How does a protein grip a helical surface where greasy side chains lie among charged ones? It must cover the hydrocarbon without stranding a charge away from water or a partner. That is the problem posed here by a bacterial type II toxin-antitoxin mRNA interferase toxin of the RelE/StbE family.

Target sequence: MARYTLDIKPSARKELERLSDKLLANLVSRIDGLVVSPRPSACKKLRGYKDLWRIRFGDHRIVYIIDDDHKTVSVTRIAHRRDVYEQ

The binder is a nanobody of 121 residues, starting as: DVQLVESGGGLVQPGGSLRLSCAASGFTLRDALNGWFRQAPGKEREFIGAISKGSDTTYYEVSEKGRFTISRDNSKNTLYLQMNSLRPEDTAVYYCAAIYVPGSRRYASYWGQGTLVTVSS

Co-folded model of the target and the binder:
Amino acid sequence: MARYTLDIKPSARKELERLSDKLLANLVSRIDGLVVSPRPSACKKLRGYKDLWRIRFGDHRIVYIIDDDHKTVSVTRIAHRRDVYEQ
Amino acid sequence: DVQLVESGGGLVQPGGSLRLSCAASGFTLRDALNGWFRQAPGKEREFIGAISKGSDTTYYEVSEKGRFTISRDNSKNTLYLQMNSLRPEDTAVYYCAAIYVPGSRRYASYWGQGTLVTVSS
């Protein structure tokens, strides 16, 4: 399988820094999994947004962009489910 | 060169114990969040537990409660997983990882090559 490059955007980086160690450790396997398989079975494409996707873990979502041409996965948010579209 | 090397895997009978080691070189384990993971054949990699950076606070997935213990020897730059009361469903390749999330720097995770644990009569 082709490997993608992973890019964690500053907004997601700040959110990662606030996670508890247990959540962060669990999240790592899901984020790293996107490098090998950017569309895992649990993913959903967000309607109304070009190339925007999400996967769930607990009460959080990993929101990311897939660029197949450059083989890049860009994580834009690690969002709590209560933070949907409120910005 | 950053490297993590797992060892200590092997064949063990149900009810047995194994201690896995994860030796790090090229970086200091204590500066990162360290975790243990496993992947059984045909299954996704699953989280076992972690030990915090800078302290010895440990966290475990509920399903593994009481059987597995994570520790870290900072003088040897080595992470350990003590596994007791092993069952056939614990058969998997076991991986250690170090997770670094610097403030203004890029996210980084480092993984070992894995060590096979087979639990069978």

All structures and binding effects here come from computation, not from measurement. Numbering runs sequentially along each chain and follows no antibody scheme. Every swap is in the binder, and each mutant is made from and compared with the working design, the best so far.

I only have budget for mutants that improve binding. Does p.Ala50Trp/p.Tyr107Phe qualify?

Prediction: It doesn't; binding drops sharply. Ala50 in CDR2 only grazes target Ala25, while Tyr107 in CDR3 rests against target Leu6, Ile8 and Val28 and hydrogen-bonds to Asp32. The mutant has no reliable modelled placement. Tryptophan may crowd the helix, and phenylalanine lacks the bonding hydroxyl, but the two effects cannot be separated.

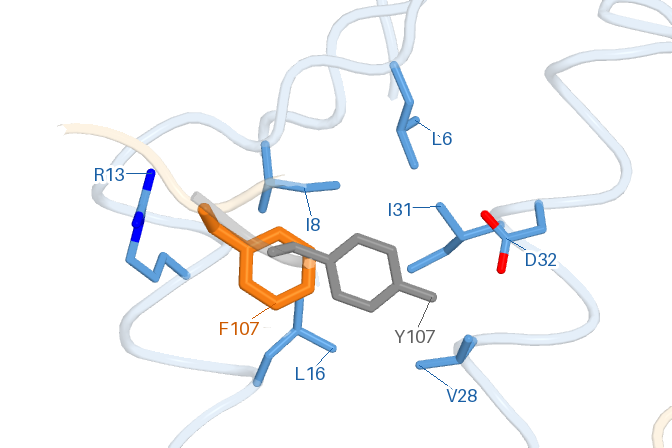
The p.Tyr107Phe swap, old side chain gray and new orange, with target residues including Leu6, Ile8, Val28 and Asp32 in blue. Only one of the repeated predictions is pictured each time, with dashes for its possible hydrogen bonds; the text goes by what most predictions agree on, which may be fewer bonds.

Does p.Ser52Lys/p.Tyr107Val weaken the interaction between binder and target?

Prediction: Yes, it weakens it. Ser52 in CDR2 lightly touches target Asp21, so lysine might seem a natural partner. Valine, however, has neither the reach nor the hydroxyl of Tyr107. With no trustworthy model of the complex, either swap could be responsible.

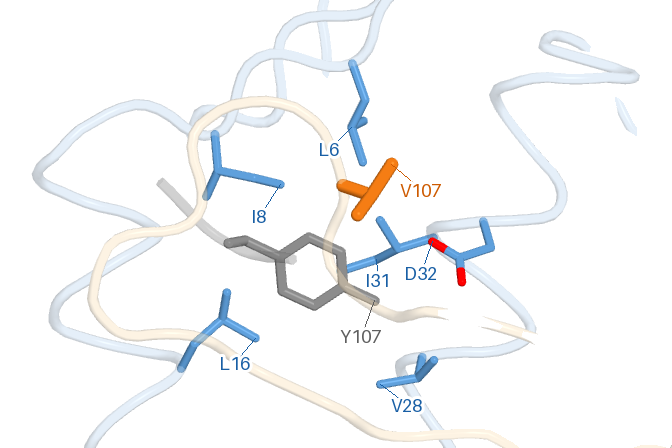
The p.Tyr107Val swap, laid onto the earlier pose, near target Leu6, Ile8, Val28 and Asp32.

Could you tell me how binding shifts, if at all, with p.Ser52His/p.Tyr59His?

Prediction: It shifts downward. Both CDR2 positions face target Asp21, and Tyr59 also lies against target Lys22. Two histidines may fit this charged pair poorly, though their contacts are too uncertain to say.

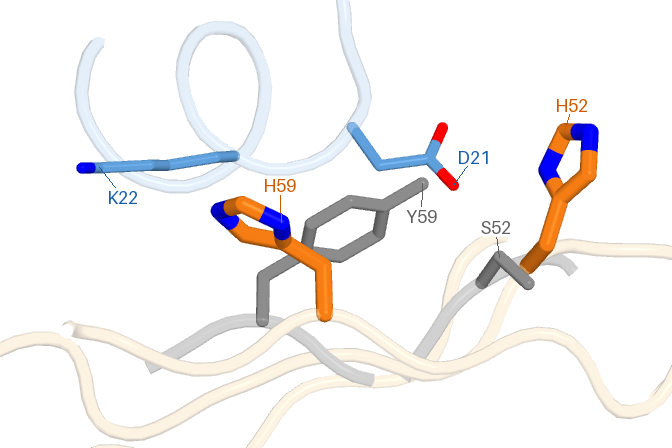
The p.Ser52His/p.Tyr59His swaps beside target Asp21 and Lys22.

What's the binding verdict on p.Arg106Gly?

Prediction: Indifferent, with no real change. This CDR3 position only brushes target Arg13, whether it holds arginine or glycine, so the long, charged side chain appears to contribute little.

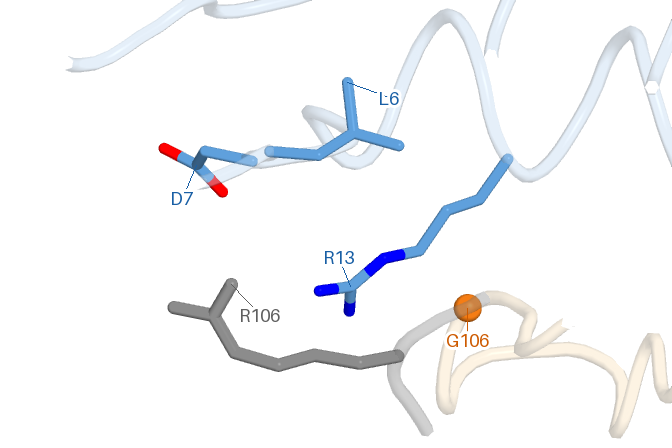
The p.Arg106Gly swap with target Leu6, Asp7 and Arg13.

My budget covers only improved binders. Does p.Leu33Ile/p.Ser104Val qualify?

Prediction: It doesn't; binding is flat. Leu33 in CDR1 sits against target Asp21, Leu24 and Ala25. Isoleucine keeps the first two contacts, and binder Tyr59 loses its packing against Asp21. In CDR3, position 104 skims target Arg13 before and after. An aliphatic side chain of the same size seems acceptable at 33.

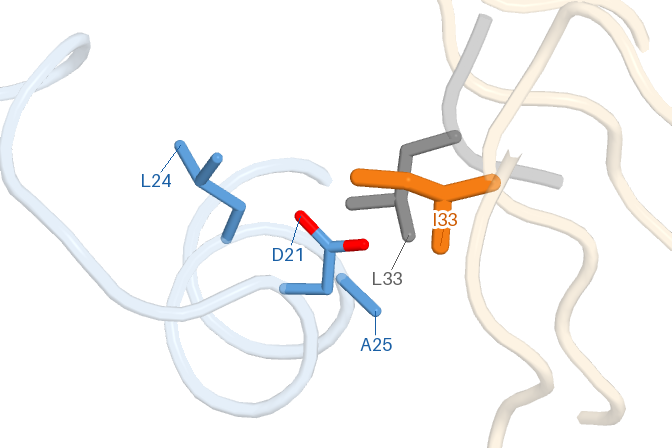
The p.Leu33Ile swap with target Asp21, Leu24 and Ala25.

Does p.Leu33Phe/p.Arg106Tyr weaken the interaction?

Prediction: Yes, severely, and no dependable bound arrangement emerges. Because binder position 106 tolerates losing its side chain, suspicion falls on Phe33, whose ring may be too large for leucine's place against the target helix. Still, tyrosine at 106 is not tested alone.

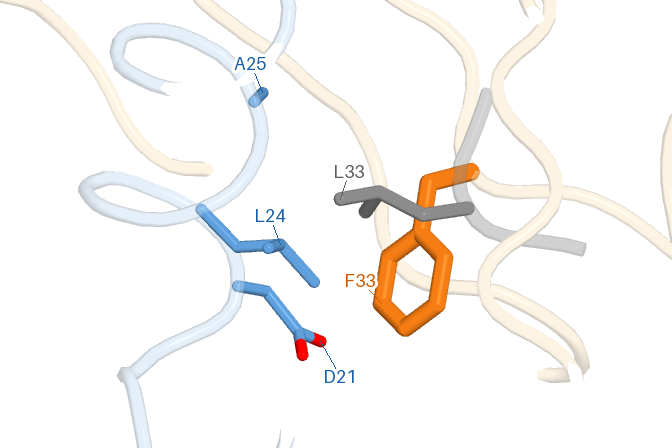
The p.Leu33Phe swap with target Asp21, Leu24 and Ala25.

How does binding shift, if at all, with p.Arg106Lys?

Prediction: It doesn't shift appreciably. Lysine keeps the positive charge but gives up the faint contact with target Arg13, against which binder Pro102 now settles. Again, arginine looks dispensable at 106.

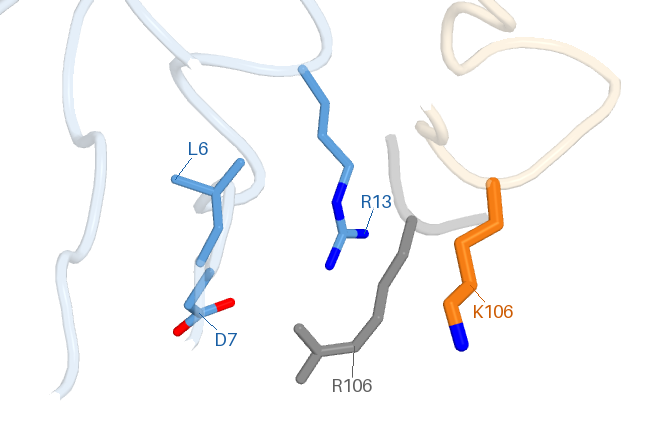
The p.Arg106Lys swap with target Leu6, Asp7 and Arg13.

What's the verdict on p.Tyr59Arg/p.Gly103Met?

Prediction: Favorable, with stronger binding, and this mutant becomes the working design. Arg59 touches target Asp21 and Lys22 more lightly than tyrosine does, and Met103 in CDR3 loses glycine's backbone hydrogen bond to target Glu17. In the framework, Phe47 gains packing against target Lys22, while Tyr60 loses its backbone bond to that residue. These contacts do not readily explain the gain. Arginine may offer Asp21 some electrostatic attraction, but neither swap is isolated here.

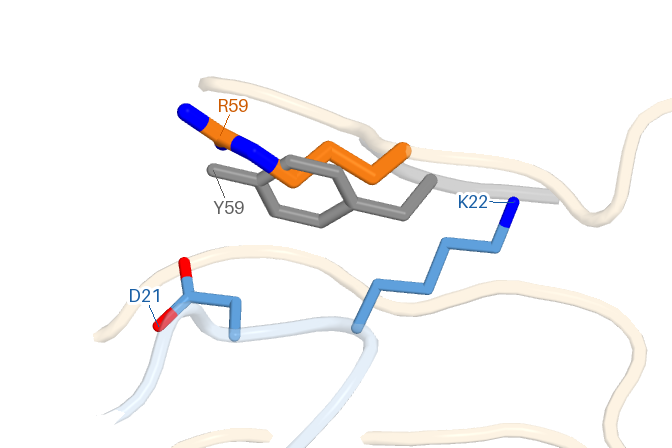
The p.Tyr59Arg swap beside target Asp21 and Lys22.

I can only pay for better binding. Does p.Pro102Gly/p.Arg106Gly qualify?

Prediction: It qualifies; binding goes up, and both swaps carry forward. Pro102 in CDR3 merely grazes target Arg13 and Glu17, whereas Gly102 makes a backbone hydrogen bond to Glu17. Position 106 goes from no lasting contact to a light touch on Arg13. Replacing proline frees a backbone NH and loosens the loop, which may help it settle. The swap at 106 is neutral alone in the starting design, hinting that 102 matters more, though they could cooperate.

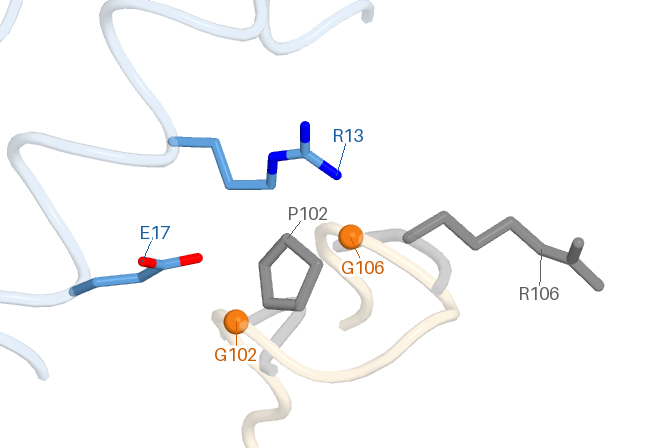
The p.Pro102Gly/p.Arg106Gly swaps with target Arg13 and Glu17.

Does p.Leu33Lys/p.Ile99Phe weaken the binder's hold on the target?

Prediction: Yes, greatly. Lys33 keeps leucine's contacts with target Asp21 and Leu24 and even adds a salt bridge to Asp21. In CDR3, Ile99 covers target Leu24, Ala25 and Val28, but phenylalanine loses Leu24, and the bond from binder Gly102 to target Glu17 also goes. The salt bridge probably cannot repay the cost of putting a charge and a rigid ring into a snug aliphatic patch.

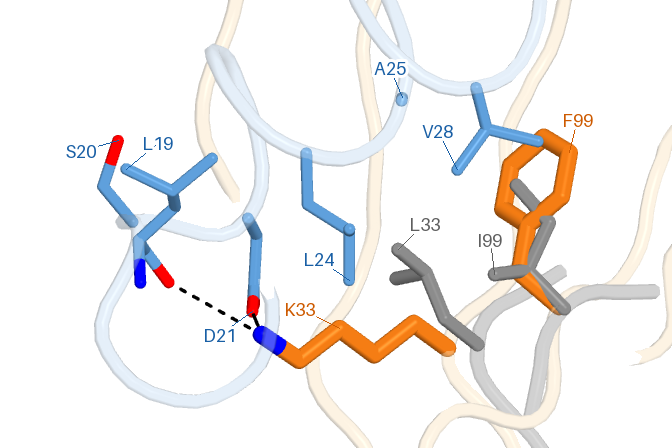
The p.Leu33Lys/p.Ile99Phe swaps with target Asp21, Leu24, Ala25 and Val28.

Can you tell me whether binding shifts with p.Gly102Asn?

Prediction: It stays about level. Asn102 loses the backbone bond to target Glu17 and only brushes it, but neighboring Met103 takes up such a bond. The loop seems able to trade one for the other.

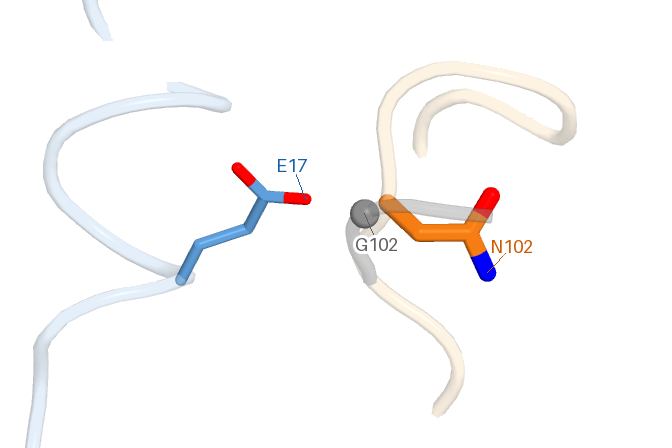
The p.Gly102Asn swap near target Glu17.

What's the binding verdict on p.Gly102Ala?

Prediction: Indifferent, so glycine stays. Alanine replaces the bond to target Glu17 with faint contacts to Arg13 and Glu17. Binder Val101 trades packing against Glu17 for Arg13, and binder Met103 reaches target Pro10 and Lys14. The hydrogen bond at 102 thus looks optional, and being rid of proline may matter more.

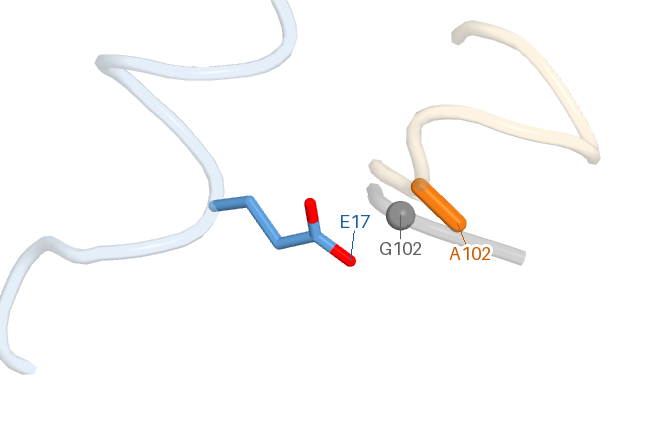
The p.Gly102Ala swap near target Glu17.

With funds only for tighter binders, should I count p.Ser52Arg in?

Prediction: No; binding goes down. In the working design, Ser52 hydrogen-bonds to target Asp21. Arginine lies against that aspartate and forms a salt bridge, but the bridge between framework Glu61 and target Lys22 disappears. A long side chain may disturb an arrangement that little serine fits neatly.

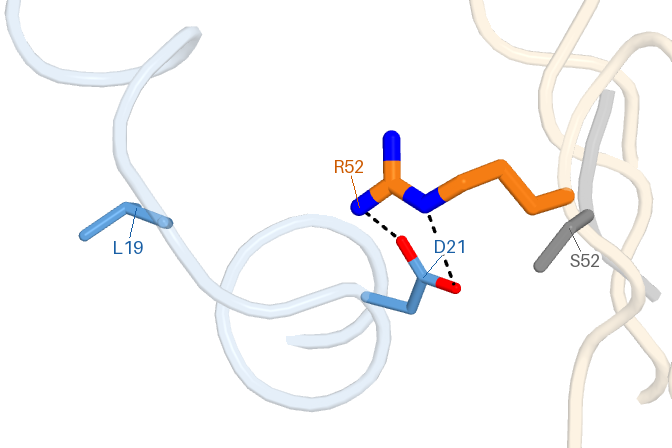
The p.Ser52Arg swap with target Leu19 and Asp21.

Does p.Val101Ile/p.Tyr107Val weaken the interaction?

Prediction: Yes, it does. In CDR3, Ile101 keeps valine's contacts with target Leu16, Glu17 and Leu24. Val107 retains target Ile8 and Leu16 and adds Arg13, but loses Leu6, Val28 and the hydrogen bond to Asp32. Those losses make 107 the likelier cause, although the swaps come together.

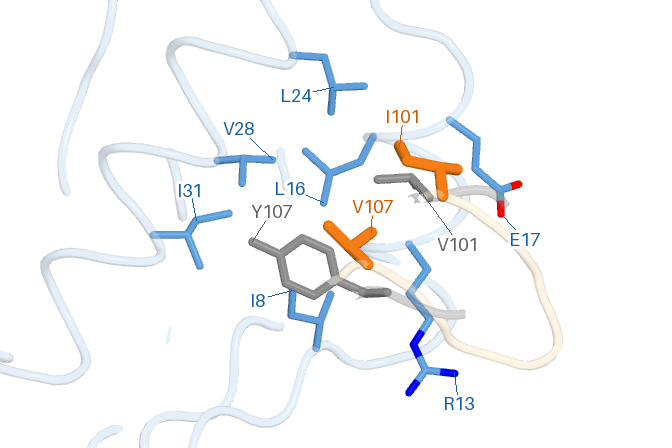
The p.Val101Ile/p.Tyr107Val swaps with target Ile8, Arg13, Leu16, Glu17, Leu24 and Val28.

Which way does binding shift, if at all, with p.Met103Gly?

Prediction: It shifts upward, and the working design takes back its original glycine. Neither residue holds a lasting target contact, and the bond from binder Gly102 to target Glu17 is lost, so contacts do not explain the gain. Glycine may simply suit the loop's turn. The result also suggests that Arg59 accounts for the earlier benefit of p.Tyr59Arg/p.Gly103Met, though the loop has since changed.

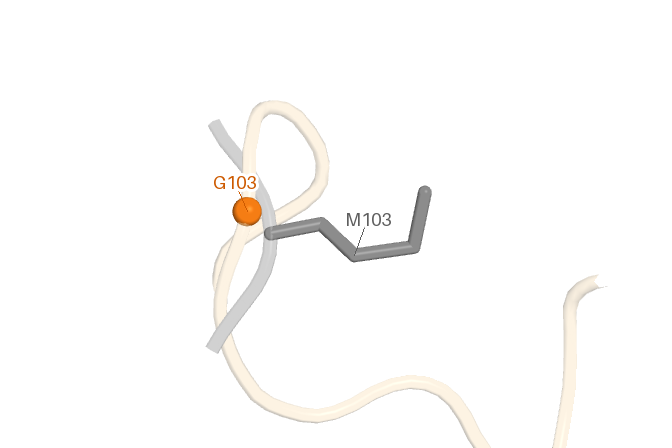
The p.Met103Gly swap, with no target residue near enough to draw.

What's the verdict on p.Gly102Ser/p.Tyr107Arg?

Prediction: Unfavorable, with much weaker binding. Ser102 still grazes target Arg13 but no longer Glu17. Arg107 forms a salt bridge with target Asp32, yet abandons tyrosine's packing against Leu6, Ile8, Leu16 and Val28 and approaches the like charge of target Arg3. The binder also shifts on the target. Since 102 accepts alanine and asparagine, lost packing and repulsion at 107 are the probable causes.

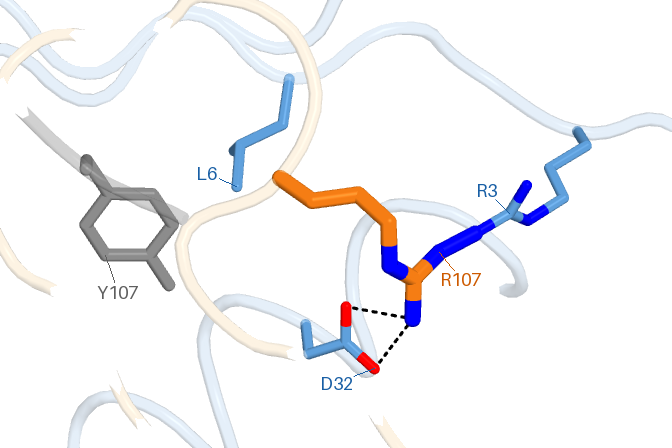
The p.Tyr107Arg swap, the old binder laid onto the new pose, with target Arg3, Leu6 and Asp32.

I have budget only for gains in binding. Does p.Ser52Tyr qualify?

Prediction: It doesn't; binding falls steeply. Tyrosine leans on target Asp21 without serine's hydrogen bond, and a regained backbone bond from binder Gly102 to target Glu17 does not compensate. Both side chains carry a hydroxyl, but tyrosine presumably holds it too far out. Every larger residue tried at 52, alone or paired, comes with weaker predicted binding.

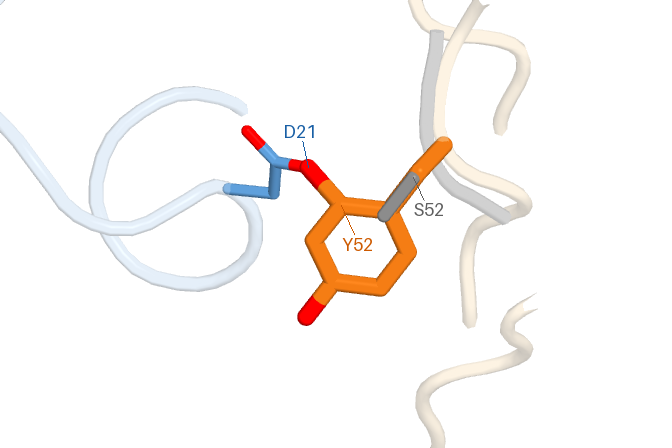
The p.Ser52Tyr swap beside target Asp21.

Does p.Tyr107Leu weaken the interaction between binder and target?

Prediction: Yes, it weakens it. Leucine keeps target Ile8 and Val28 but loses Leu6, Leu16 and the hydrogen bond to Asp32. This lone swap suggests that hydrophobicity is not enough: tyrosine both spans the nonpolar patch and satisfies the acid at its edge.

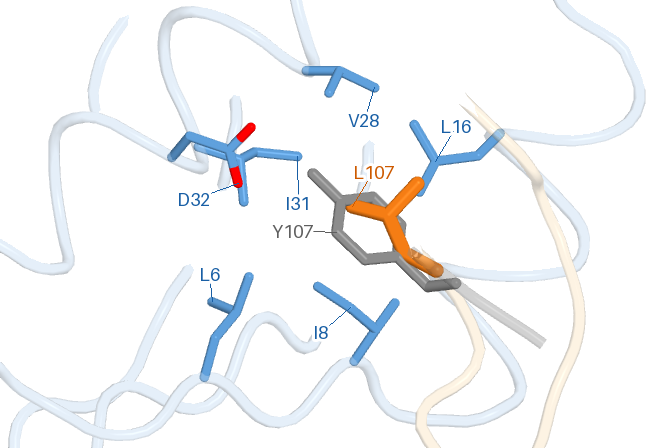
The p.Tyr107Leu swap with target Leu6, Ile8, Leu16, Val28 and Asp32.

The best design of the series is the working design left by p.Met103Gly. It differs from the start by p.Tyr59Arg/p.Pro102Gly/p.Arg106Gly, has a confidently modelled interface, and is predicted to bind far better.

Its sequence is: DVQLVESGGGLVQPGGSLRLSCAASGFTLRDALNGWFRQAPGKEREFIGAISKGSDTTRYEVSEKGRFTISRDNSKNTLYLQMNSLRPEDTAVYYCAAIYVGGSRGYASYWGQGTLVTVSS

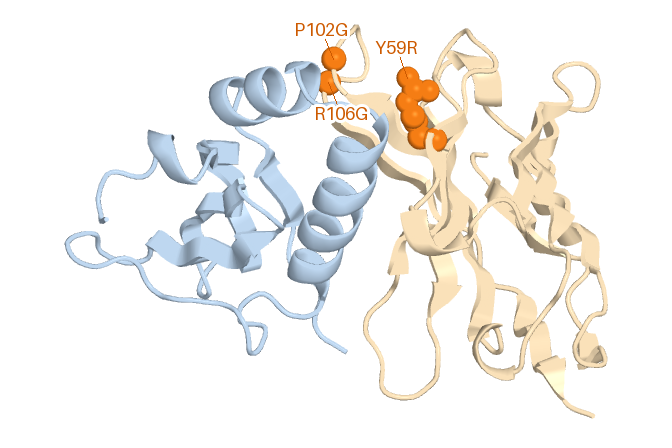
The whole final complex, target pale blue and binder pale orange, with side chains that differ from the start as orange spheres.

What does this target want from a binder? The predictions favor a fitted hydrophobic center with polar partners around it. Binder Tyr107 covers target Leu6, Ile8, Leu16 and Val28, and joins binder Ser109 and Trp111 in hydrogen-bonding to target Asp32. Moderately sized aliphatic residues at binder positions 33, 99 and 101 surround target Leu24, while framework Phe37 and Phe47 lie along the same helix. At the charged edge, the predictions favor small Ser52 facing target Asp21, Glu61 paired with target Lys22, and probably arginine at 59. In CDR3 they favor glycine over methionine at 103, accept glycine, alanine or asparagine at 102, and need no side chain at 106.

They argue against replacing Tyr107 or enlarging Ser52 and, on the evidence of paired swaps only, against aromatic bulk at 33, 50 or 99 or lysine at 33. A new salt bridge is no guarantee either: each swap that forms one here comes with lost contacts and weaker predicted binding.